Q: The target is bacterial shikimate kinase: MQGAKVRRGGDKNIVLSGFMGTGKTKVGRTVARLAGMAFIDVDEEIEKRSGMSIPDMFEALGEPEFRRRETEAIRDISAHQQTVIATGGGAVVNPENVFLLKQNGLIVCLTAAVKTILKRVGASGNRPLLKAENPEQRIGELLTARQSFYEQADIMVKTDGKSPRTVAEEILERVAAWDASGKG

The starting minibinder is: DEDELDPKEKAKSLLEEFMDLYEEEKEKFANSSKKEKKEFKKEFKELLKEMKKEYKKLMKEAKKQ

Folding the sequences together gives this model.
């Protein structure tokens, strides 16, 4: 008698947003496994549809075309049911994407402190894009510019000091509480 | 270990980093001179080449796993 009867919005997707280095993909796969849900990564879907990598797409066609294809993919993906959707960090900057994702899902934004993000992305390997004299300050500036867009989420989950499994369990707990509250 | 991003997540973070930087700098140069805009485009073209190289490397590593 339990479960199915109480699942108000139980067909809803779980959408992960957040800045780089918050673990959206790894956490998302874990949530999907624990909940028995499908998993879709928006960036992977864009590349699959286009037959080209996103960097190649950006170079050949430009950012506006990438963003248009991102919205097209989100429109199709957001119509799914009971799917965990991992989004790129910039997807929620476009209000159309947020509108589409919220129609059939809850947006859960993963957060982390700047130092945690820096540790996770690491300085290992080549980081030509963050060749600032102070990478921590630069990441902080980029995060600040994005913060109001991330605050559009229905749920915010801090990832600092937590394993992906712990974060995933917290997400599922928070989503269940959301469903029980009747918000939506 | 649990804090370390796997190669695919590193590739995504690199891509997100590039796009965030591009969008922020593009806004700064919206009202700049024609010469400054040309230099901005040249600099980001070179940055894109570097990012593509690293992205490809990381995605190749991800495929092995």
């Amino acid at each position: 008698m339990q479960g199915a009867k109480v699942r108000r919005g139980g067909d809803k997707n779980i959408v992960l947003s957040g800045f780089m280095g918050t673990g959206k993909t790894k956490v998302g796969r874990t949530v999907a496994r624990l909940a028995g849900m499908a998993f879709i990564d928006v960036d992977e879907e864009i590349e699959k549809r286009s037959g080209m990598s996103i960097p190649d797409m950006f170079e050949a066609l430009g950012e506006p075309e990438f963003r248009r294809r991102e919205t097209e993919a989100i429109r199709d993906i957001s119509a799914h049911q009971q799917t965990v959707i991992a989004t790129g960090g910039g997807a929620v900057v476009n209000p159309e994407n947020v509108f589409l994702l919220k129609q059939n899902g809850l947006i859960v934004c993963l957060t982390a402190a700047v130092k945690t993000i820096l540790k996770r992305v690491g300085a290992s390997g080549n980081r030509p894009l963050l060749k600032a004299e102070n990478p921590e300050q630069r990441i902080g500036e980029l995060l600040t510019a994005r913060q109001s867009f991330y605050e559009q989420a229905d749920i915010m989950v801090k990832t600092d000091g937590k394993s992906p499994r712990t974060v995933a369990e917290e997400i599922l707990e928070r989503v269940a509480a959301w469903d029980a509250s009747g918000k939506g | 270990d649990e804090d370390e991003l796997d190669p695919k997540e590193k590739a995504k973070s690199l891509l997100e980093e590039f796009m965030d930087l591009y969008e922020e700098e593009k806004e700064k140069f919206a009202n700049s001179s024609k010469k400054e805009k040309k230099e901005f485009k040249k600099e980001f073209k070179e940055l894109l080449k570097e990012m593509k190289k690293e992205y490809k490397k990381l995605m190749k590593e991800a495929k092995k796993q």

A: Every structure and effect on binding discussed here is a computed prediction, not a measurement.

Q: Can you tell me whether L15F/E50S damages the interface?

A: No, binding is predicted to hold. The binder's Phe15 keeps leucine's contacts with target Ile54 and Pro55 and also reaches Phe58 and Phe66. Ser50 gives up glutamate's contact with target Pro128 and its salt bridge to Lys131. Gain and loss may cancel, and the starting design remains the running best.

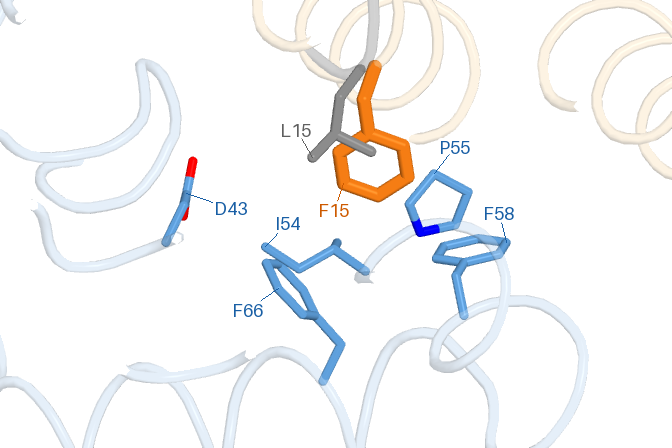
L15F beside target Ile54, Pro55, Phe58 and Phe66, with the old side chain gray, the new one orange and target residues blue. Each close-up shows one of several predicted models, with close polar atoms joined by dashes; the text follows the consensus of the predictions, so the two can differ.

Q: True or false: with K12H/E17Y, the binder is no longer predicted to bind as well as the running best.

A: False; it is predicted to bind about as well. Binder Tyr17 stays against target Met20, Leu129 and Leu130 and extends to Arg138, Ile139 and Leu142, but loses glutamate's hydrogen bond to the Leu130 backbone. His12 forfeits lysine's salt bridge to target Asp41. Neither mutation is kept.

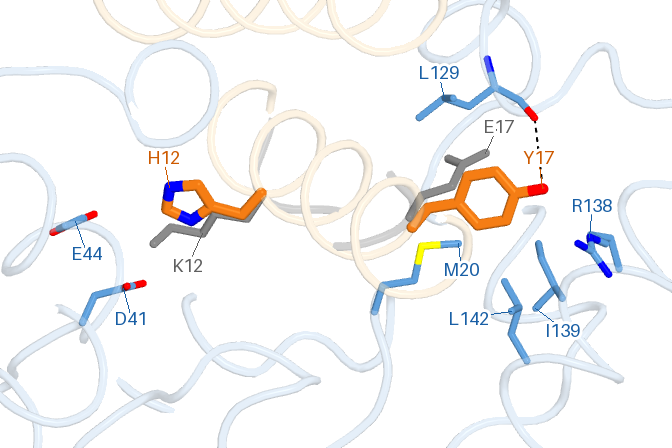
K12H/E17Y with target Met20, Asp41, Leu129, Arg138 and Leu142.

Q: Is the E2D/L21A/L48V/K52M mutant expected to bind less well?

A: Yes, far weaker binding is predicted, so it is dropped. Binder Lys52 pairs with target Asp56 and Glu59, and neutral methionine loses both salt bridges. Val48 only grazes target Glu59, where leucine rests against it. Ala21 still meets target Leu129, and Asp2 has no lasting contact. Losing the charge pairs is a plausible cause, though no mutation is isolated.

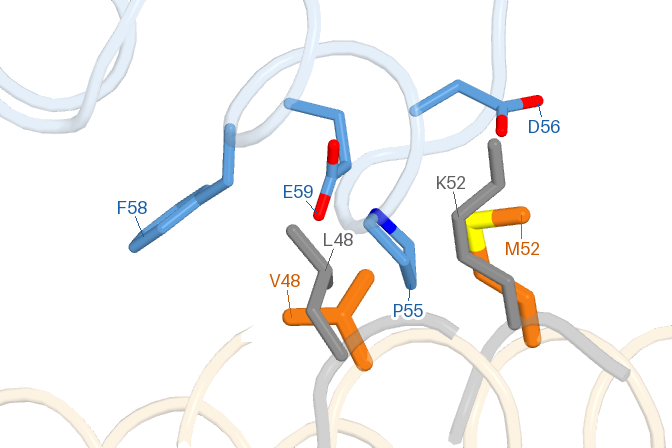
L48V/K52M with target Pro55, Asp56, Phe58 and Glu59.

Q: Could K8R/Y22A give the binder a tighter predicted hold?

A: No, the modelled hold is looser, and the pair is discarded. Binder Arg8 preserves lysine's salt bridge to target Glu44, but Ala22 loses tyrosine's contacts with target Phe58 and Glu63. The binder's Glu23 also loses its bridges to target Arg67 and Arg146, so the ring may help seat this stretch of helix.

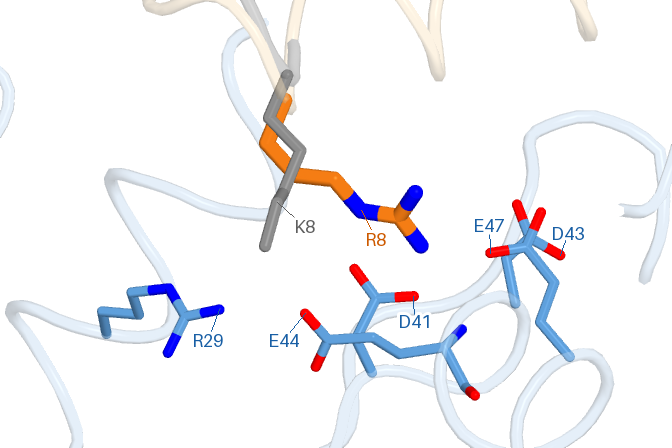
K8R with target Arg29, Asp41 and Glu44.

Q: Characterise the effect of E17L/D20A on binding.

A: Favourable: predicted binding improves, and this becomes the running best. In the binder's first helix, Leu17 gives up a hydrogen bond to the target backbone but keeps target Met20, Leu129 and Leu130 and adds Asn126. Ala20 stays against target Leu142 while losing aspartate's bridge to Arg146. These largely greasy surroundings may prefer nonpolar side chains to carboxylates, which are costly to strip of water.

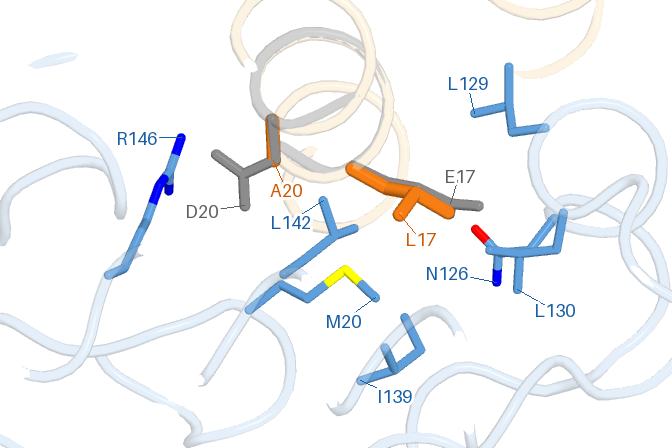
E17L/D20A with target Met20, Asn126, Leu129, Leu130, Leu142 and Arg146.

Q: Identify the impact of L21V/E43K on predicted binding strength.

A: Predicted strength is essentially unaffected, and neither is carried forward. Binder Leu21 touches target Leu129, Arg138 and Leu142, whereas the shorter valine keeps only Leu142, a trim that seems tolerated. Binder position 43 has no stable target contact with either charge.

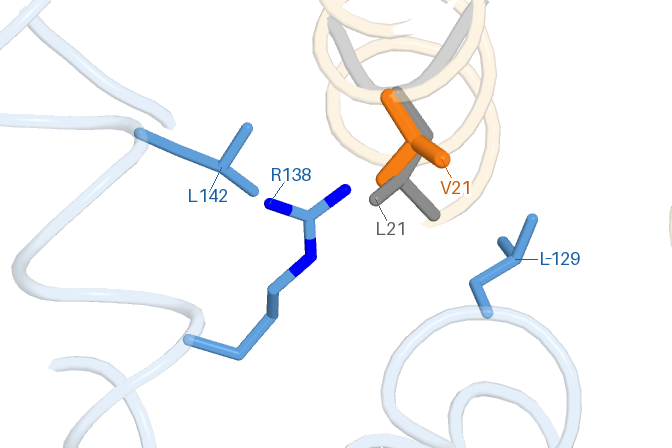
L21V with target Leu129, Arg138 and Leu142.

Q: Does M19F/E46K/L47E/L48F damage the interface?

A: Yes, binding is predicted to suffer, so the running best stands. Binder Phe19 adds target Ile54 to methionine's partners, Phe58 and Phe66. Binder Phe48 adds target Pro55 and Phe58, and position 46 stays out of contact. However, Glu47 merely brushes target Leu129, which leucine sits against. A charge beside that hydrophobic residue may be costly, or the larger rings may fit poorly despite touching more.

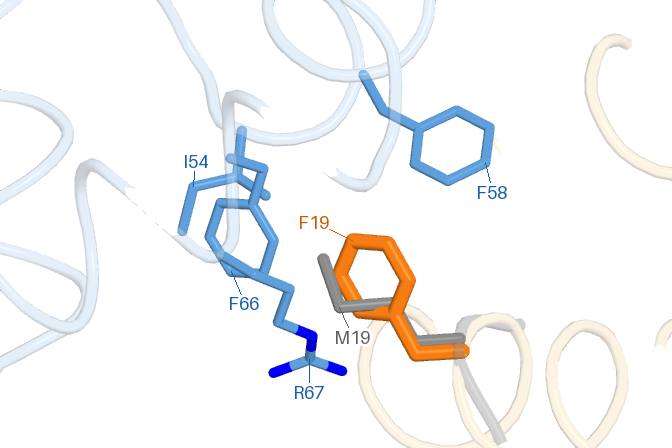
M19F with target Ile54, Phe58, Phe66 and Arg67.

Q: True or false: L14F/E16R is predicted to bind less well than the running best.

A: True, it is predicted to bind far less well and is dropped. Binder Glu16 accepts hydrogen bonds from the target backbone at Met20 and Gly89 and pairs with Lys24. Arginine loses these and, despite bridging to target Asp43 and Glu70, lies near the positive Arg67. Phe14 keeps target Leu129 and exchanges Gly125 for Arg127. The charge reversal seems the likelier cause.

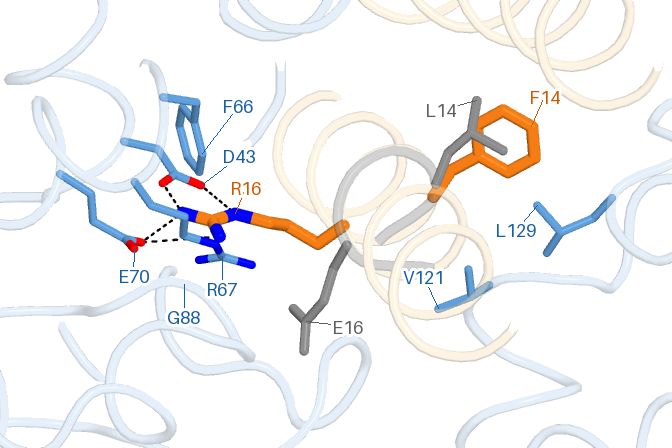
L14F/E16R with target Asp43, Arg67, Glu70 and Leu129.

Q: Is weaker binding expected from E16D/A20D/E24L/L47I?

A: No, comparable binding is predicted, and the running best stays. Binder Asp16 retains the links to target Lys24 and Gly89, though not the hydrogen bond to Met20, suggesting that a shorter acid can serve. Asp20 restores the bridge to target Arg146, while Leu24 loses one to target Arg138. Ile47, like leucine, contacts target Leu129.

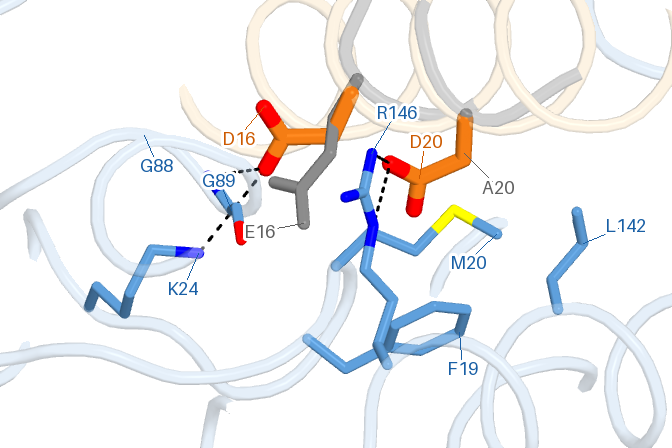
E16D/A20D with target Met20, Lys24, Gly89, Leu142 and Arg146.

Q: Could S13A/L14V tighten the modelled hold on the target?

A: No, the computed hold stays similar, so neither is kept. Binder Ala13 retains serine's contact with target Met20 and adds Val121. Val14 keeps target Gly125 but no longer reaches Leu129. These small shifts in packing may offset each other.

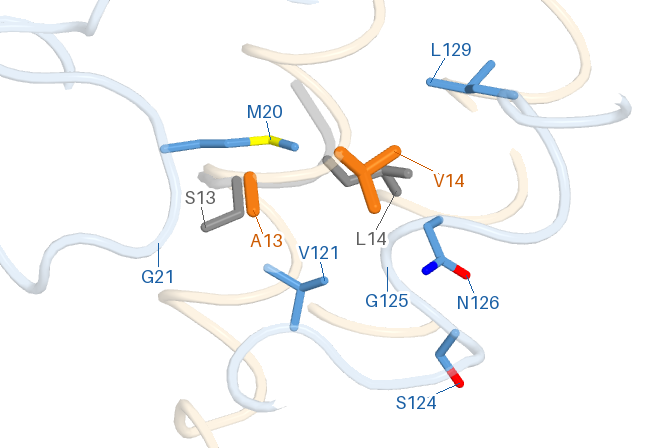
S13A/L14V with target Met20, Val121, Gly125 and Leu129.

Q: Characterise the effect of D3F/E9D/E16R/Y22I.

A: Unfavourable: predicted binding suffers, and the mutant is set aside. Binder Arg16 again loses glutamate's links to target Lys24 and the backbone, and Ile22 loses tyrosine's contacts with target Phe58 and Glu63. In the binder's opening loop, Phe3 trades a bridge to target Lys119 for contacts including Val27 and Pro164, while binder Asp9 settles against target Thr25. The losses at 16 and 22 probably outweigh that new packing.

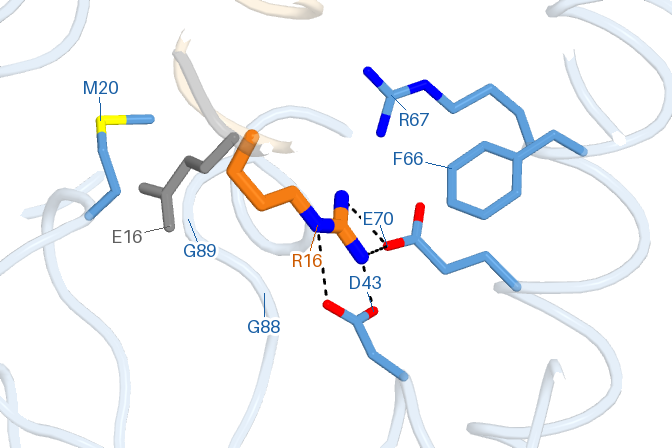
E16R with target Met20, Asp43, Arg67, Glu70 and Gly89.

Q: Identify the impact of E9V/L48R on computed binding strength.

A: Predicted strength decreases, so both are dropped. Binder Glu9 only skims target Gly23 through Lys26, and valine makes no lasting contact. Arg48 lies against target Glu59 as leucine does, without forming a salt bridge. These local changes explain little, though elsewhere binder Leu5, Lys12 and Ser13 lose interactions with target Arg120, Glu44 and Met20, respectively.

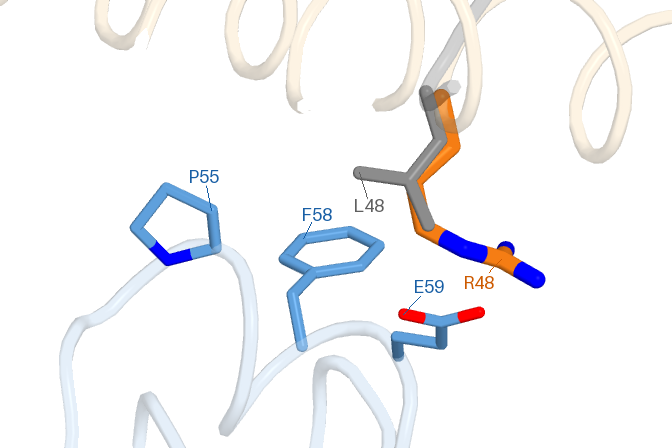
L48R with target Pro55, Phe58 and Glu59.

Q: Can you tell me whether S13A/E24L damages the interface?

A: No, binding is expected to hold, and the running best is unchanged. Binder Ala13 touches target Met20 just as serine does. Leu24 keeps target Leu142 but loses glutamate's salt bridge to Arg138, which therefore appears dispensable.

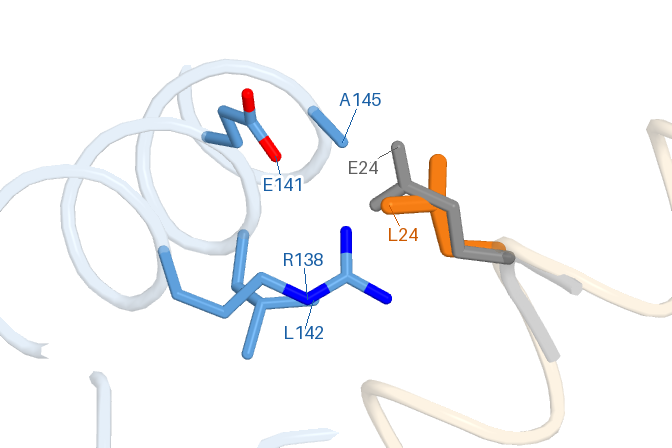
E24L with target Arg138, Glu141, Leu142 and Ala145.

Q: True or false: with L17P/L21E/E23V/E54D, predicted binding falls short of the running best.

A: True, it is modelled to bind less well and is not kept. Of leucine's target partners, binder Pro17 retains only Met20, and proline tends to distort helices. That may be why neighbouring Glu16 loses its bridge to target Lys24. Glu21 swaps hydrophobic packing for a bridge to target Arg138, Val23 loses the bridges to target Arg67 and Arg146, and Asp54 gains one to target Arg127. Several mutations could share the blame.

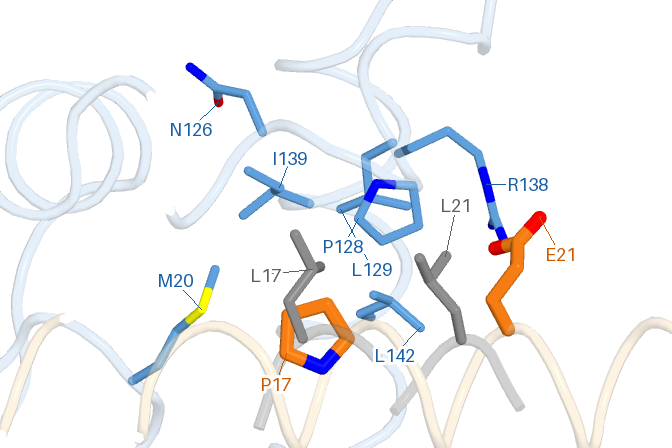
L17P/L21E with target Met20, Asn126, Leu129, Arg138 and Leu142.

Q: Is K8Y/K12R/M19L/E27A expected to bind less well than the running best?

A: No; better binding is predicted, and all four are carried forward. Binder Tyr8 gives up lysine's bridge to target Glu44 but removes a positive charge near Arg29, rests on Thr25 and hydrogen-bonds to Asp41. Binder Arg12 exchanges bridges to target Asp41 and Glu44 for one to Glu47, plus contact with Asp43. Leu19 keeps methionine's contacts with target Phe58 and Phe66, and binder position 27 remains off the interface. A better fit along the acidic patch is plausible, but no single mutation can be credited.

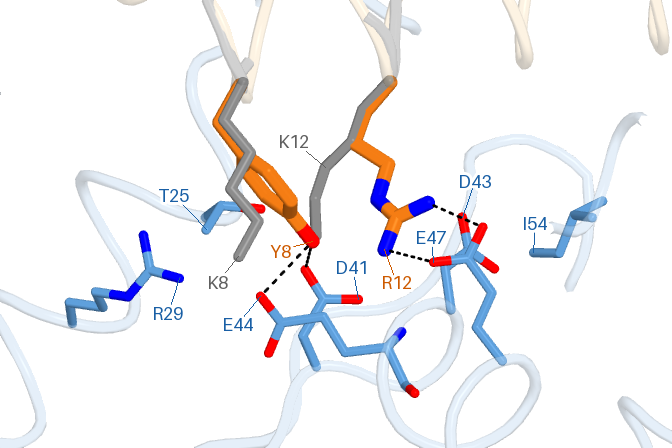
K8Y/K12R with target Thr25, Arg29, Asp41, Asp43, Glu44 and Glu47.

Q: Which design is best overall?

A: The one carrying K8Y/K12R/E17L/M19L/D20A/E27A. It is predicted to bind far better than the start, with a confidently modelled interface. Its sequence is: DEDELDPYEKARSLLELFLALYEEEKAKFANSSKKEKKEFKKEFKELLKEMKKEYKKLMKEAKKQ

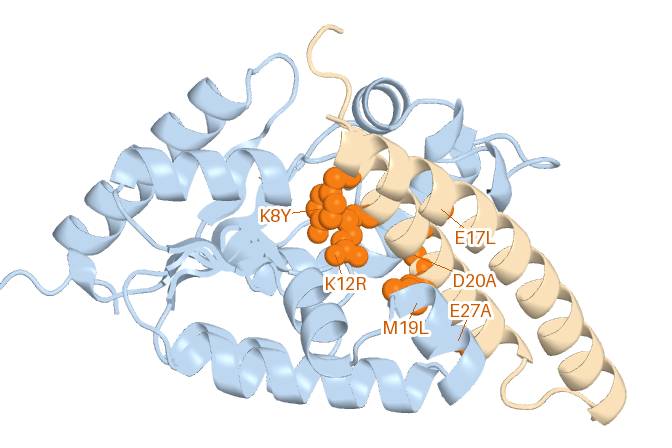
The final complex, with the target pale blue, the binder pale orange and side chains that differ from the start as orange spheres.

Q: What does this target want from a binder?

A: The predictions favour a first helix that mixes hydrophobic packing with well-placed charges, although the mutations come in groups, so each position's role is inferred. Binder position 16 suits an acid facing target Lys24 and the nearby backbone. Leucine at 17 with alanine at 20 suits the surface around target Met20, Leu129 and Leu142. Leucine at 19 and tyrosine at 22 cover target Phe58, and glutamate at 23 meets target Arg67 and Arg146. Tyrosine at 8 with arginine at 12 complements the target's acids from Asp41 to Glu47.

On the binder's second helix, the predictions favour a hydrophobic residue at 47, leucine at 48, and lysine at 52 facing target Asp56 and Glu59. They disfavour mutants with arginine at 16, proline at 17, an acid at 47, or loss of the ring at 22 or the charge at 52. Binder positions 13, 24 and 50 appear more forgiving, and extra contacts alone do not ensure better predicted binding.